The starting design is a 113-residue nanobody modelled against a homolog of the sulfurtransferase TusD from Paraphotobacterium marinum. The effect of each edit is inferred from predicted structures, so structures and outcomes alike are computed rather than measured.

Target sequence: MLIVKYLLIINKASYNSQRIISSLLFAEALLKKDHIIDKVFFYADATTIANKNIYYSSDETNFLEKWVKLSKNYKFELHLCHTAASKRGIVESNTDYLDTNFILSGLSVMSESLLMVDRVVQF

Starting design: QVQLQESGGGLVQAGGSLRLSCAASGNPDSLLLMGWYRQAPGKEREFVAAIDWDDETAYADSVKGRFTISRDNAKNTVYLQMNSLKPEDTAVYYCASGGPTYWGQGTQVTVSS

This is the structural model for those sequences.
């Protein structure tokens, strides 16, 4: 069986986004088939997923928790576009906002990661 | 679907300059992240420069200060201005959109001493 290494790019906000739901379902499915996620990058409004102060009511899916659990279970990193996160108030100096399981990264990290994978999927 | 066409390669003496162009056709949404990569004979393809949808740029350490990536959205074209060229810059240069998803055919850059 050919193992495929993926890089996932997500650019939708977590709340009320079908694309964020689709990204989680896609990630779970490929991992069940023993494929590999190299990294997940969150861009634009999707960077807000790393804000640990977002309120989720009891009947809402907490996308931060789901991504962190998946990342820990399958050993891949969650990356945020540094500029997009900063524009939304998510910065390293404010640890009350940024969940520590997310890494602030520049474009060079993503661009080099693109050479390391077989497939890129954008949500 | 996106088609990428590189141009502007050639032979140049060390210390010289070249400007590469990458014209994109097809779905303009695939131009959100554009980059230049290069491959020297017998070596793996390596990252050179990238520009994202907010015009933020990134460069490999080996080209910082010498190469400049830019974009003209009206022409769907990405440029790589290469100054102070060295023999070590000799490679086939590839334009890419979305990493391994869409590649151009490559343009040869040869820097003679």
């Amino acid at each position: 069986m050919l193992i495929v290494k993926y890089l996932l790019i997500i650019n939708k906000a977590s709340y009320n986004s079908q694309r964020i739901i689709s990204s989680l379902l896609f990630a779970e499915a490929l991992l069940k088939k023993d494929h590999i996620i190299d990294k997940v990058f969150f861009y634009a409004d999707a960077t807000t997923i790393a804000n640990k102060n977002i309120y989720y009511s009891s009947d809402e899916t907490n996308f931060l928790e789901k991504w962190v659990k998946l990342s820990k279970n399958y050993k891949f990193e969650l990356h945020l576009c540094h500029t997009a996160a900063s524009k939304r108030g998510i910065v390293e100096s404010n640890t009350d906002y940024l969940d520590t399981n997310f890494i602030l990264s520049g474009l060079s990290v993503m661009s080099e990661s693109l050479l390391m994978v077989d497939r890129v999927v954008q949500f | 679907q996106v088609q990428l066409q590189e141009s502007g390669g050639g032979l140049v003496q060390a210390g010289g300059s070249l400007r590469l162009s990458c014209a994109a056709s097809g779905n303009p949404d695939s131009l959100l992240l554009m980059g230049w990569y290069r491959q020297a004979p017998g070596k793996e393809r390596e990252f050179v420069a990238a520009i994202d949808w907010d015009d933020e740029t990134a460069y490999a350490d080996s080209v910082k200060g010498r190469f400049t990536i830019s974009r003209d959205n009206a022409k769907n074209t990405v440029y790589l201005q290469m100054n102070s060229l060295k023999p070590e810059d000799t490679a086939v240069y590839y334009c890419a959109s979305g990493g391994p998803t869409y590649w151009g055919q490559g343009t040869q850059v040869t820097v003679s001493s």

Numbering is sequential along each chain, not by an antibody scheme. Target residues are labelled as such, and all others are the binder's.

The nanobody lies across a helical stretch of the target. Leu33 in CDR1 and Ala50, Asp52 and Ala58 in CDR2 gather around target Leu107. Framework residues Tyr37, Arg45, Phe47 and Trp103 cover target Ser108, Ser111, Glu112 and Leu115. At the edges, Trp53 meets target Tyr43, Glu56 hydrogen-bonds to target Thr83, and Pro100 in CDR3 rests on target Val120. Each mutant is compared with the parent, meaning the best design so far.

## Mutant 1

The edits are Leu33 to Tyr and Thr57 to Ile. Leu33 contacts target Leu107 and Met110, while Thr57 only grazes target Leu107.

Against the target, the pair makes for a better predicted binder, which becomes the parent. Tyr33 keeps the leucine's contacts, reaches target Leu114 and hydrogen-bonds to target Ser111. Ile57 stays marginal, so the larger, hydroxyl-bearing ring is the likelier source of the gain.

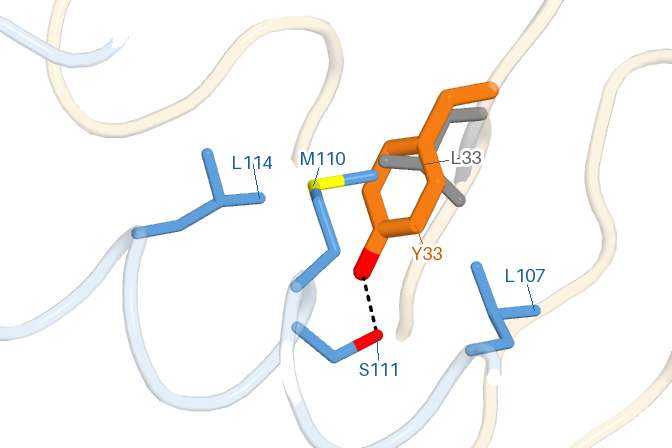
Leu33 to Tyr beside target Leu107, Met110, Ser111 and Leu114, with the old side chain gray, the new one orange and target residues blue. In every panel, a dashed line is a polar contact in that particular model; the discussion ignores those that don't recur across predictions.

## Mutant 2

The edits are Tyr33 to Val and Thr101 to Val. Tyr33 spans target Leu107, Met110, Ser111 and Leu114, whereas Thr101 has no lasting contact.

The variant shows much poorer predicted binding. Val101 finds target Val120, but Val33 gives up target Leu114 and the hydrogen bond to target Ser111. In this parent, removing the ring probably leaves too much of the helix uncovered.

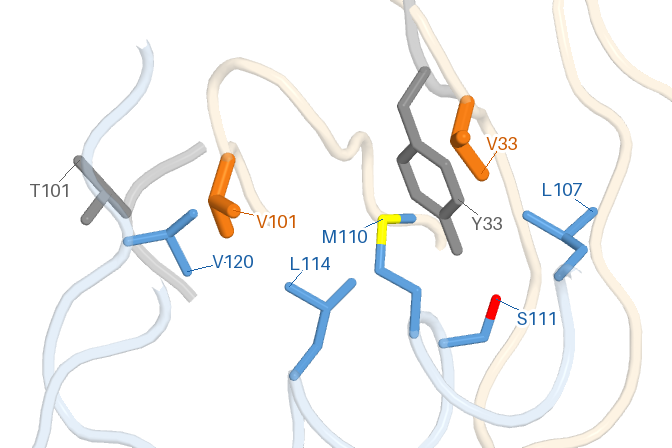
Tyr33 to Val and Thr101 to Val, with target Leu107, Met110, Ser111, Leu114 and Val120.

## Mutant 3

The edits are Ala58 to Met and Pro100 to Asn. Ala58 sits against target Leu107 and Ser108, and Pro100 brushes target Asp118 and Val120.

Predicted binding strength seems far lower than for the parent. The binder cannot be placed reliably, so no new contacts can be read. Methionine may be too large for the space between position 58 and the helix.

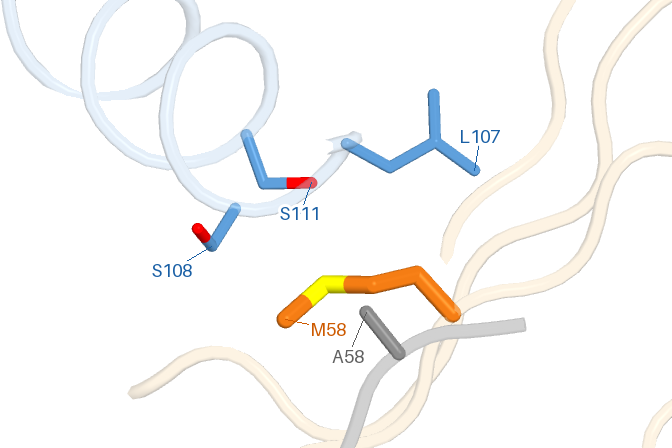
Ala58 to Met, with target Leu107, Ser108 and Ser111.

## Mutant 4

The edits are Glu56 to Gln and Ala58 to Met. Glu56 hydrogen-bonds to target Thr83 and the backbone of target Leu107, next to where Ala58 meets the helix.

These edits make for a much worse predicted binder, again with an uncertain placement. Met58 is common to this mutant and the previous one, which suggests crowding there and leaves the glutamine's effect unknown.

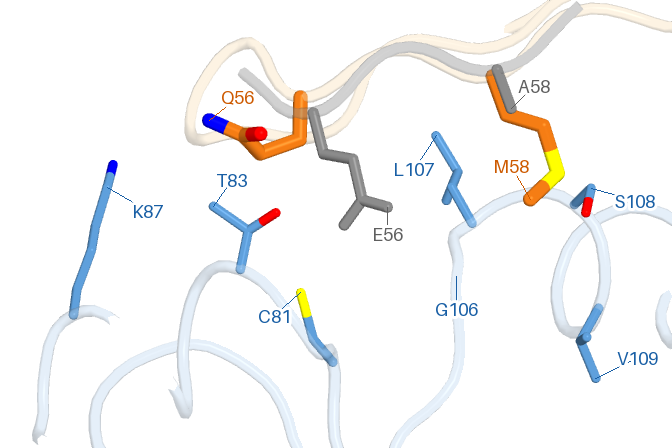
Glu56 to Gln and Ala58 to Met laid onto the parent's pose, with target Thr83, Leu107 and Ser108.

## Mutant 5

The edits are Glu56 to Val and Gly99 to Ser. Glu56 bridges target Thr83 and Leu107, and Gly99 lies just within reach of target Val120.

The variant shows poorer predicted binding. Ser99 forms hydrogen bonds with target Gln122, but Val56 keeps only a nonpolar contact with target Thr83, and Tyr33 loses its bond to target Ser111. The polar contacts lost seem to outweigh those gained.

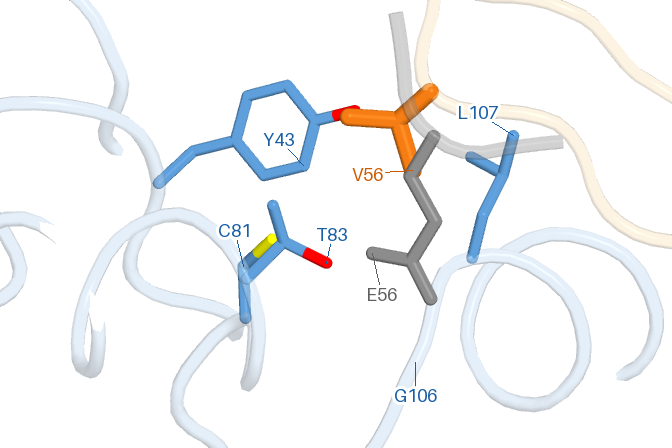
Glu56 to Val, with target Tyr43, Thr83 and Leu107.

## Mutant 6

The edits are Asp52 to Leu and Glu56 to Ile. Asp52 lies against target Tyr43 and Leu107, while Glu56 makes its hydrogen bonds nearby.

Binding strength is predicted to be far below the parent's, and no dependable arrangement emerges. Replacing both carboxylates with branched hydrocarbons may deprive CDR2 of polar interactions that position it.

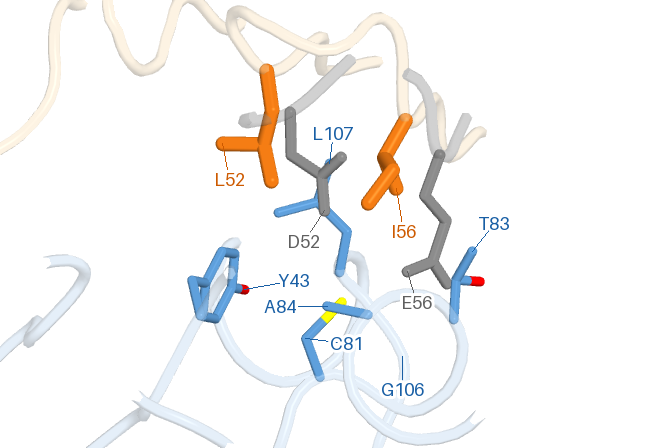
Asp52 to Leu and Glu56 to Ile, with target Tyr43, Thr83 and Leu107.

## Mutant 7

The edits are Asp52 to Met and Asp54 to Tyr. Asp52 touches target Tyr43 and Leu107, and Asp54 touches target Ala84.

Against the target, the pair leaves predicted binding essentially unchanged, and the parent is kept. Met52 extends to target Met110, while Tyr54 finds no stable partner. Flexible methionine apparently fits, and its added contact may offset the one lost.

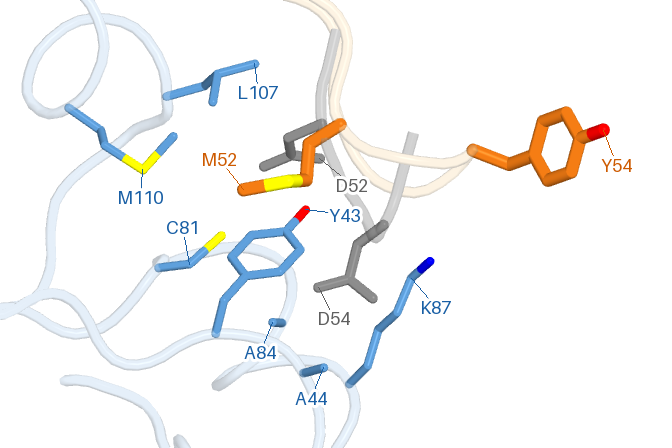
Asp52 to Met and Asp54 to Tyr, with target Tyr43, Ala84, Leu107 and Met110.

## Mutant 8

The edits are Asp54 to Asn and Pro100 to Asp. Asp54 rests on target Ala84, and Pro100 skims target Asp118 and Val120.

The variant shows about the same predicted binding and is not carried forward. Asn54 hovers near target Cys81, Thr83, Ala84 and Lys87, Asp100 grazes target Val120, and Glu56 lets go of target Leu107. These peripheral contacts seem to matter little here.

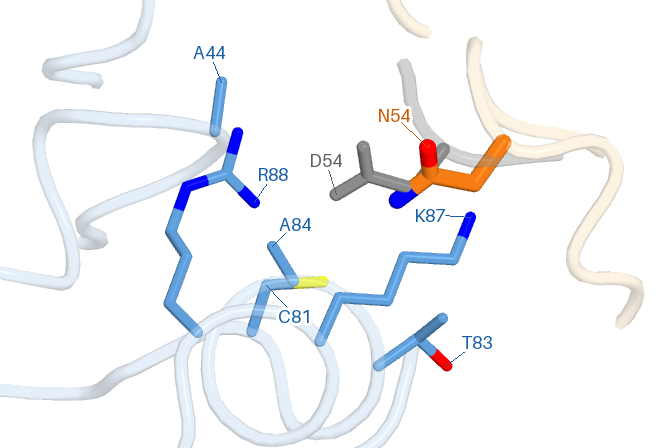
Asp54 to Asn, with target Cys81, Thr83, Ala84 and Lys87.

## Mutant 9

The edits are Leu32 to Phe and Tyr33 to Lys. Leu32 lightly touches target Asn11 and Lys12, while Tyr33 covers the helix around target Met110.

Predicted binding strength seems far lower than for the parent. The nanobody adopts a different pose, with Phe32 on target Ile21 and Lys33 among target Asp59, Glu60 and Thr61. A positive charge probably suits that acidic patch more than the largely nonpolar original site.

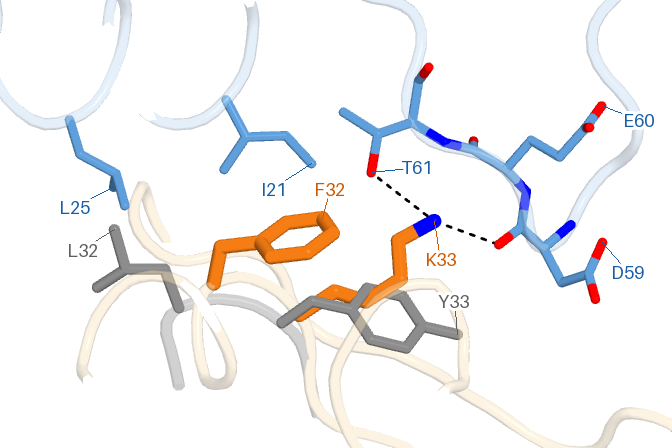
Leu32 to Phe and Tyr33 to Lys, with the parent laid onto the new pose beside target Ile21, Asp59, Glu60 and Thr61.

## Mutant 10

The edits are Tyr33 to Lys and Asp52 to Thr. Both old residues contact target Leu107, with Tyr33 also bonding to target Ser111 and Asp52 meeting target Tyr43.

The pair makes for a much worse predicted binder, whose position is unresolved. Thr52 may contribute, but the recurrence of Lys33 points to the cost of burying a charge against the helix.

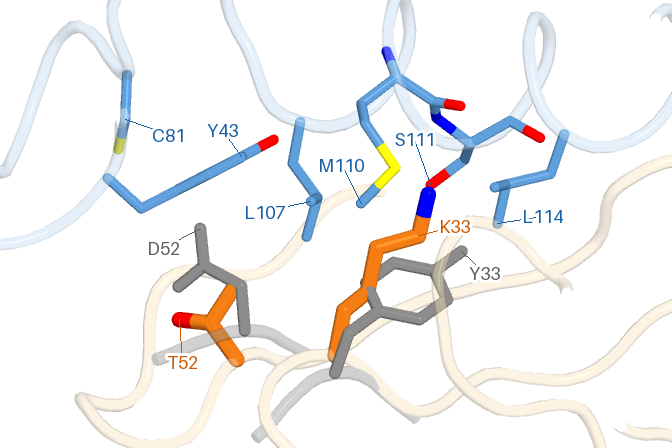
Tyr33 to Lys and Asp52 to Thr laid onto the parent's pose, with target Tyr43, Leu107, Met110 and Ser111.

## Mutant 11

The edits are Ser30 to Thr and Ala58 to Glu. Ser30 hydrogen-bonds through its backbone to target Gln122, and Ala58 abuts target Leu107 and Ser108.

The variant shows much poorer predicted binding and no trustworthy placement. Threonine could in principle keep a backbone bond, so suspicion falls on Glu58, which adds both bulk and charge to a tight spot.

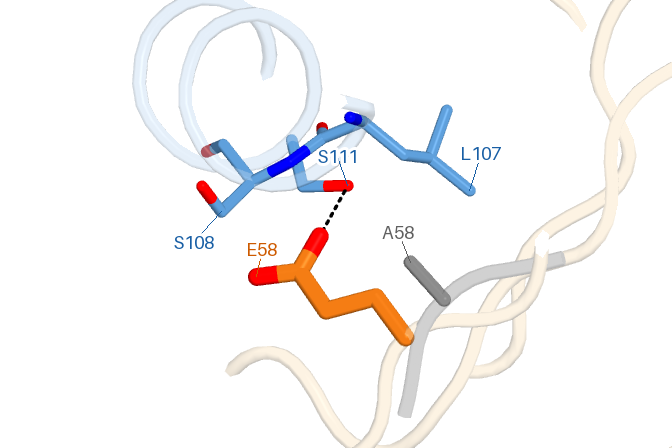
Ala58 to Glu, with target Leu107, Ser108 and Ser111.

## Mutant 12

The edits are Asp52 to Tyr and Asp54 to Asn. The first aspartate meets target Tyr43 and Leu107, the second target Ala84.

Binding strength is expected to be far lower than for the parent, and the complex is poorly defined. Since Asn54 is tolerated in mutant 8, the likelier problem is a rigid ring that cannot fit at position 52.

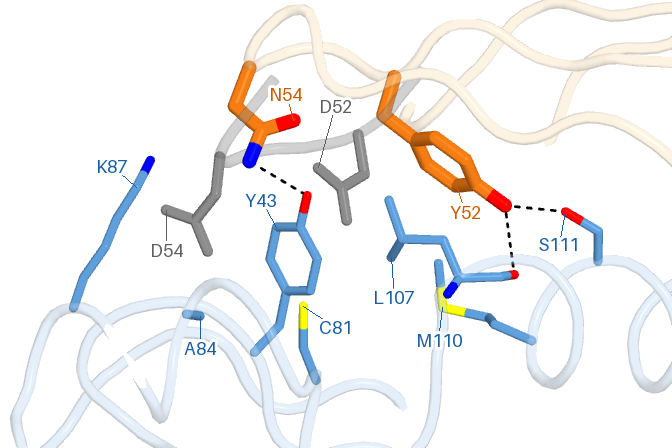
Asp52 to Tyr and Asp54 to Asn, with target Tyr43, Ala84, Lys87 and Leu107.

## Mutant 13

The edits are Asp52 to Gln and Ile57 to Met. Asp52 contacts target Tyr43 and Leu107, and Ile57 only brushes the latter.

Against the target, these edits make for a worse predicted binder. Both new residues keep their predecessors' partners, and small gains elsewhere accompany the loss of Asp54's contact with target Ala84. The contacts do not clearly explain the decline.

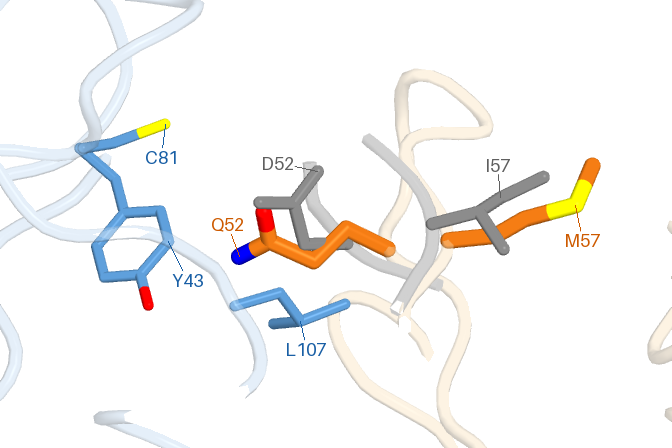
Asp52 to Gln and Ile57 to Met, with target Tyr43, Cys81 and Leu107.

## Mutant 14

The edits are Asp29 to Asn and Pro100 to Val. Asp29 grazes target Lys12, as Pro100 does target Asp118 and Val120.

The variant shows roughly unchanged predicted binding, so the parent stays. Neither new residue holds a contact with the target, and there was probably little to lose at either position.

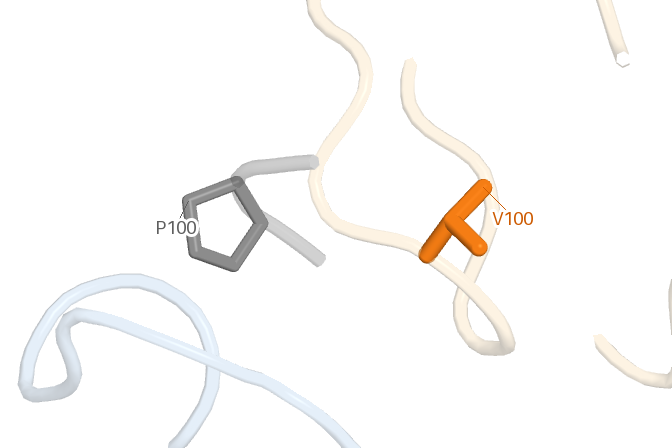
Pro100 to Val, with the parent laid onto the new pose and no target residue close enough to draw.

## Mutant 15

The edits are Gly98 to Ile and Thr101 to Val. Gly98 is in faint contact with target Val120, and Thr101 has no regular partner.

Predicted binding strength seems higher than for the parent, and this mutant replaces it. Ile98 reaches target Ile9 and Met110, and Val101 settles on target Val120. The Gly99 backbone bonds to target Gln122, while Trp103 takes over target Leu114 from Tyr33. CDR3 appears to fill a nonpolar surface that it previously left open, though neither edit is tested alone.

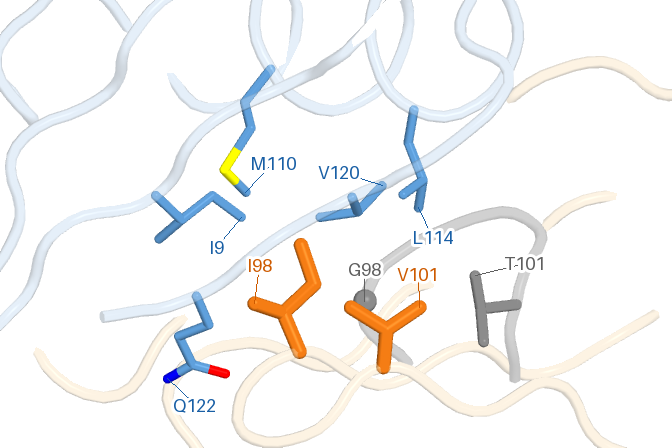
Gly98 to Ile and Thr101 to Val, with target Ile9, Met110, Leu114, Val120 and Gln122.

## Mutant 16

The edits are Leu32 to Phe and Tyr33 to Val. In the current parent, Leu32 contacts target Asn11 and Tyr43, while Tyr33 touches target Met110 and hydrogen-bonds to target Ser111.

The pair makes for a better predicted binder and is carried forward. Phe32 adds target Ile9 and Met110 to the leucine's partners, Val33 meets target Leu107 and Met110, and Tyr37 and Phe47 gain contacts along the helix. The contrast with mutant 2 suggests that Phe32 and Ile98 now supply the bulk, letting a small residue suffice at position 33.

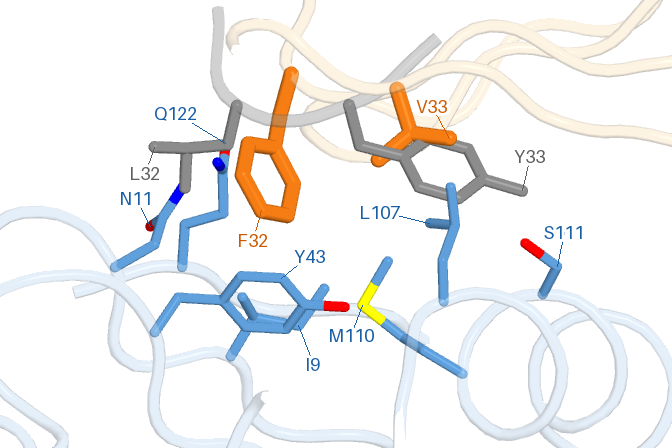
Leu32 to Phe and Tyr33 to Val, with target Ile9, Asn11, Tyr43, Leu107 and Met110.

## Mutant 17

The edits are Ile51 to Phe and Pro100 to Gly. Ile51 skims target Leu107, and Pro100 now skims target Gln122.

The variant shows much poorer predicted binding. Phe51 stays marginal, Gly100 makes no lasting contact, and Phe32 slips off target Asn11 and Met110. The effect may be indirect, with the bulkier residue or the more flexible CDR3 unsettling the neighboring loops.

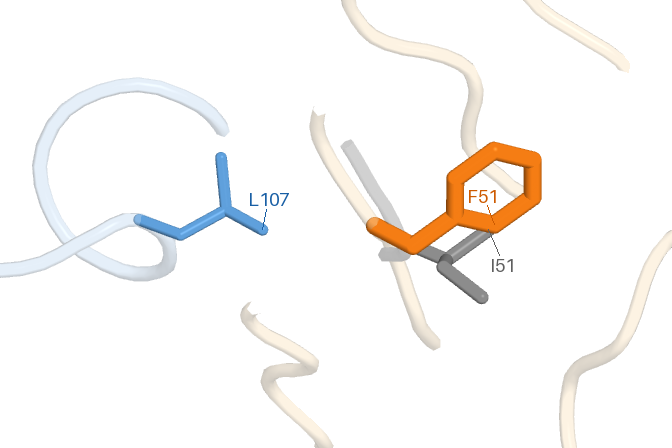
Ile51 to Phe, with target Leu107.

## Mutant 18

The edits are Glu56 to Asp and Pro100 to Leu. Glu56 leans on target Thr83, and Pro100 lightly touches target Gln122.

Predicted binding strength seems lower than for the parent. Leu100 is out of contact, yet Asp56 gains a hydrogen bond to target Thr83, and Phe32 and Ile98 each extend their reach. The contacts do not account for this result.

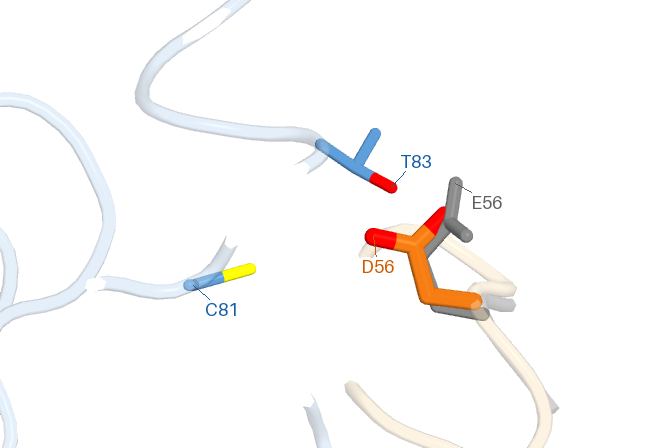
Glu56 to Asp, with target Cys81 and Thr83.

## Mutant 19

The edits are Asp52 to Val and Pro100 to Phe. Asp52 rests against target Leu107, and Pro100 brushes target Gln122.

Against the target, the pair makes for a much worse predicted binder. Val52 keeps its partner, Phe100 lies on target Gln122, and Asp29 forms a salt bridge with target Lys12. However, Phe32 loses target Met110, Val33 loses target Leu107, and Asp54's salt bridge to target Lys87 breaks. Gains at the rim apparently cannot repay a loosened center.

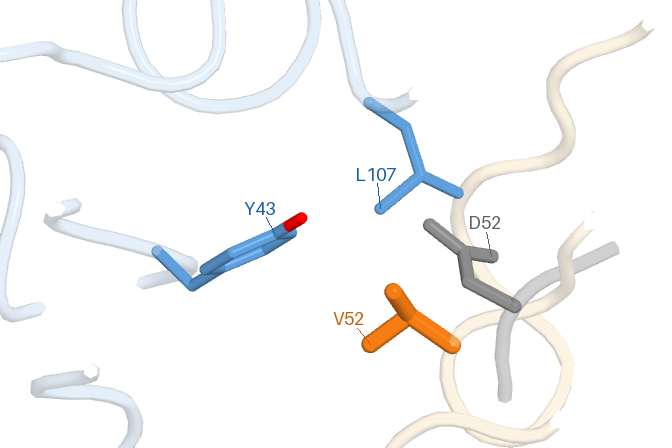
Asp52 to Val, with target Tyr43 and Leu107.

## The resulting design

Mutant 16 is the best design overall, with a confidently modelled interface and far better predicted binding than the start. It carries Leu32 to Phe, Leu33 to Val, Thr57 to Ile, Gly98 to Ile and Thr101 to Val.

Final design: QVQLQESGGGLVQAGGSLRLSCAASGNPDSLFVMGWYRQAPGKEREFVAAIDWDDEIAYADSVKGRFTISRDNAKNTVYLQMNSLKPEDTAVYYCASIGPVYWGQGTQVTVSS

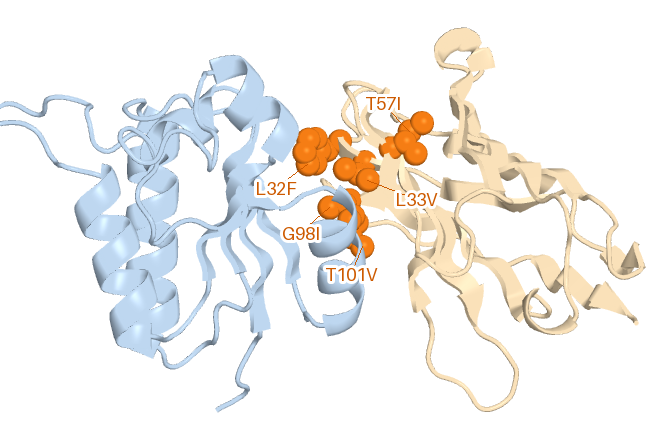
The whole final complex, with the target pale blue, the binder pale orange and side chains that differ from the start as orange spheres.

The predictions favor continuous nonpolar cover over target Leu107, Met110, Leu114 and Leu115, extending to the strand residues Ile9, Tyr43 and Val120 of the target. An aromatic ring at binder position 32 and branched aliphatic residues at 33, 98 and 101 provide it, alongside the unedited framework residues Tyr37, Arg45, Phe47 and Trp103. Valine at 33 is favored only with bulkier neighbors, and in the smaller-sided original setting tyrosine does better.

In CDR2, the predictions favor keeping small Ala58 against the helix, Asp52 beside target Leu107 and Glu56 at target Thr83. Methionine is the only replacement at 52 seen without a predicted loss. Asp54 pairs with target Lys87 in the final model, although it is replaceable in an earlier parent, and no mutant that replaces Pro100 improves on its parent.

Since all edits come in pairs, blame for any single one is an inference. With that caveat, the predictions disfavor lysine at 33, larger residues at 58, tyrosine or branched side chains at 52, and edits that win contacts at the rim while loosening the hold on target Leu107 and Met110.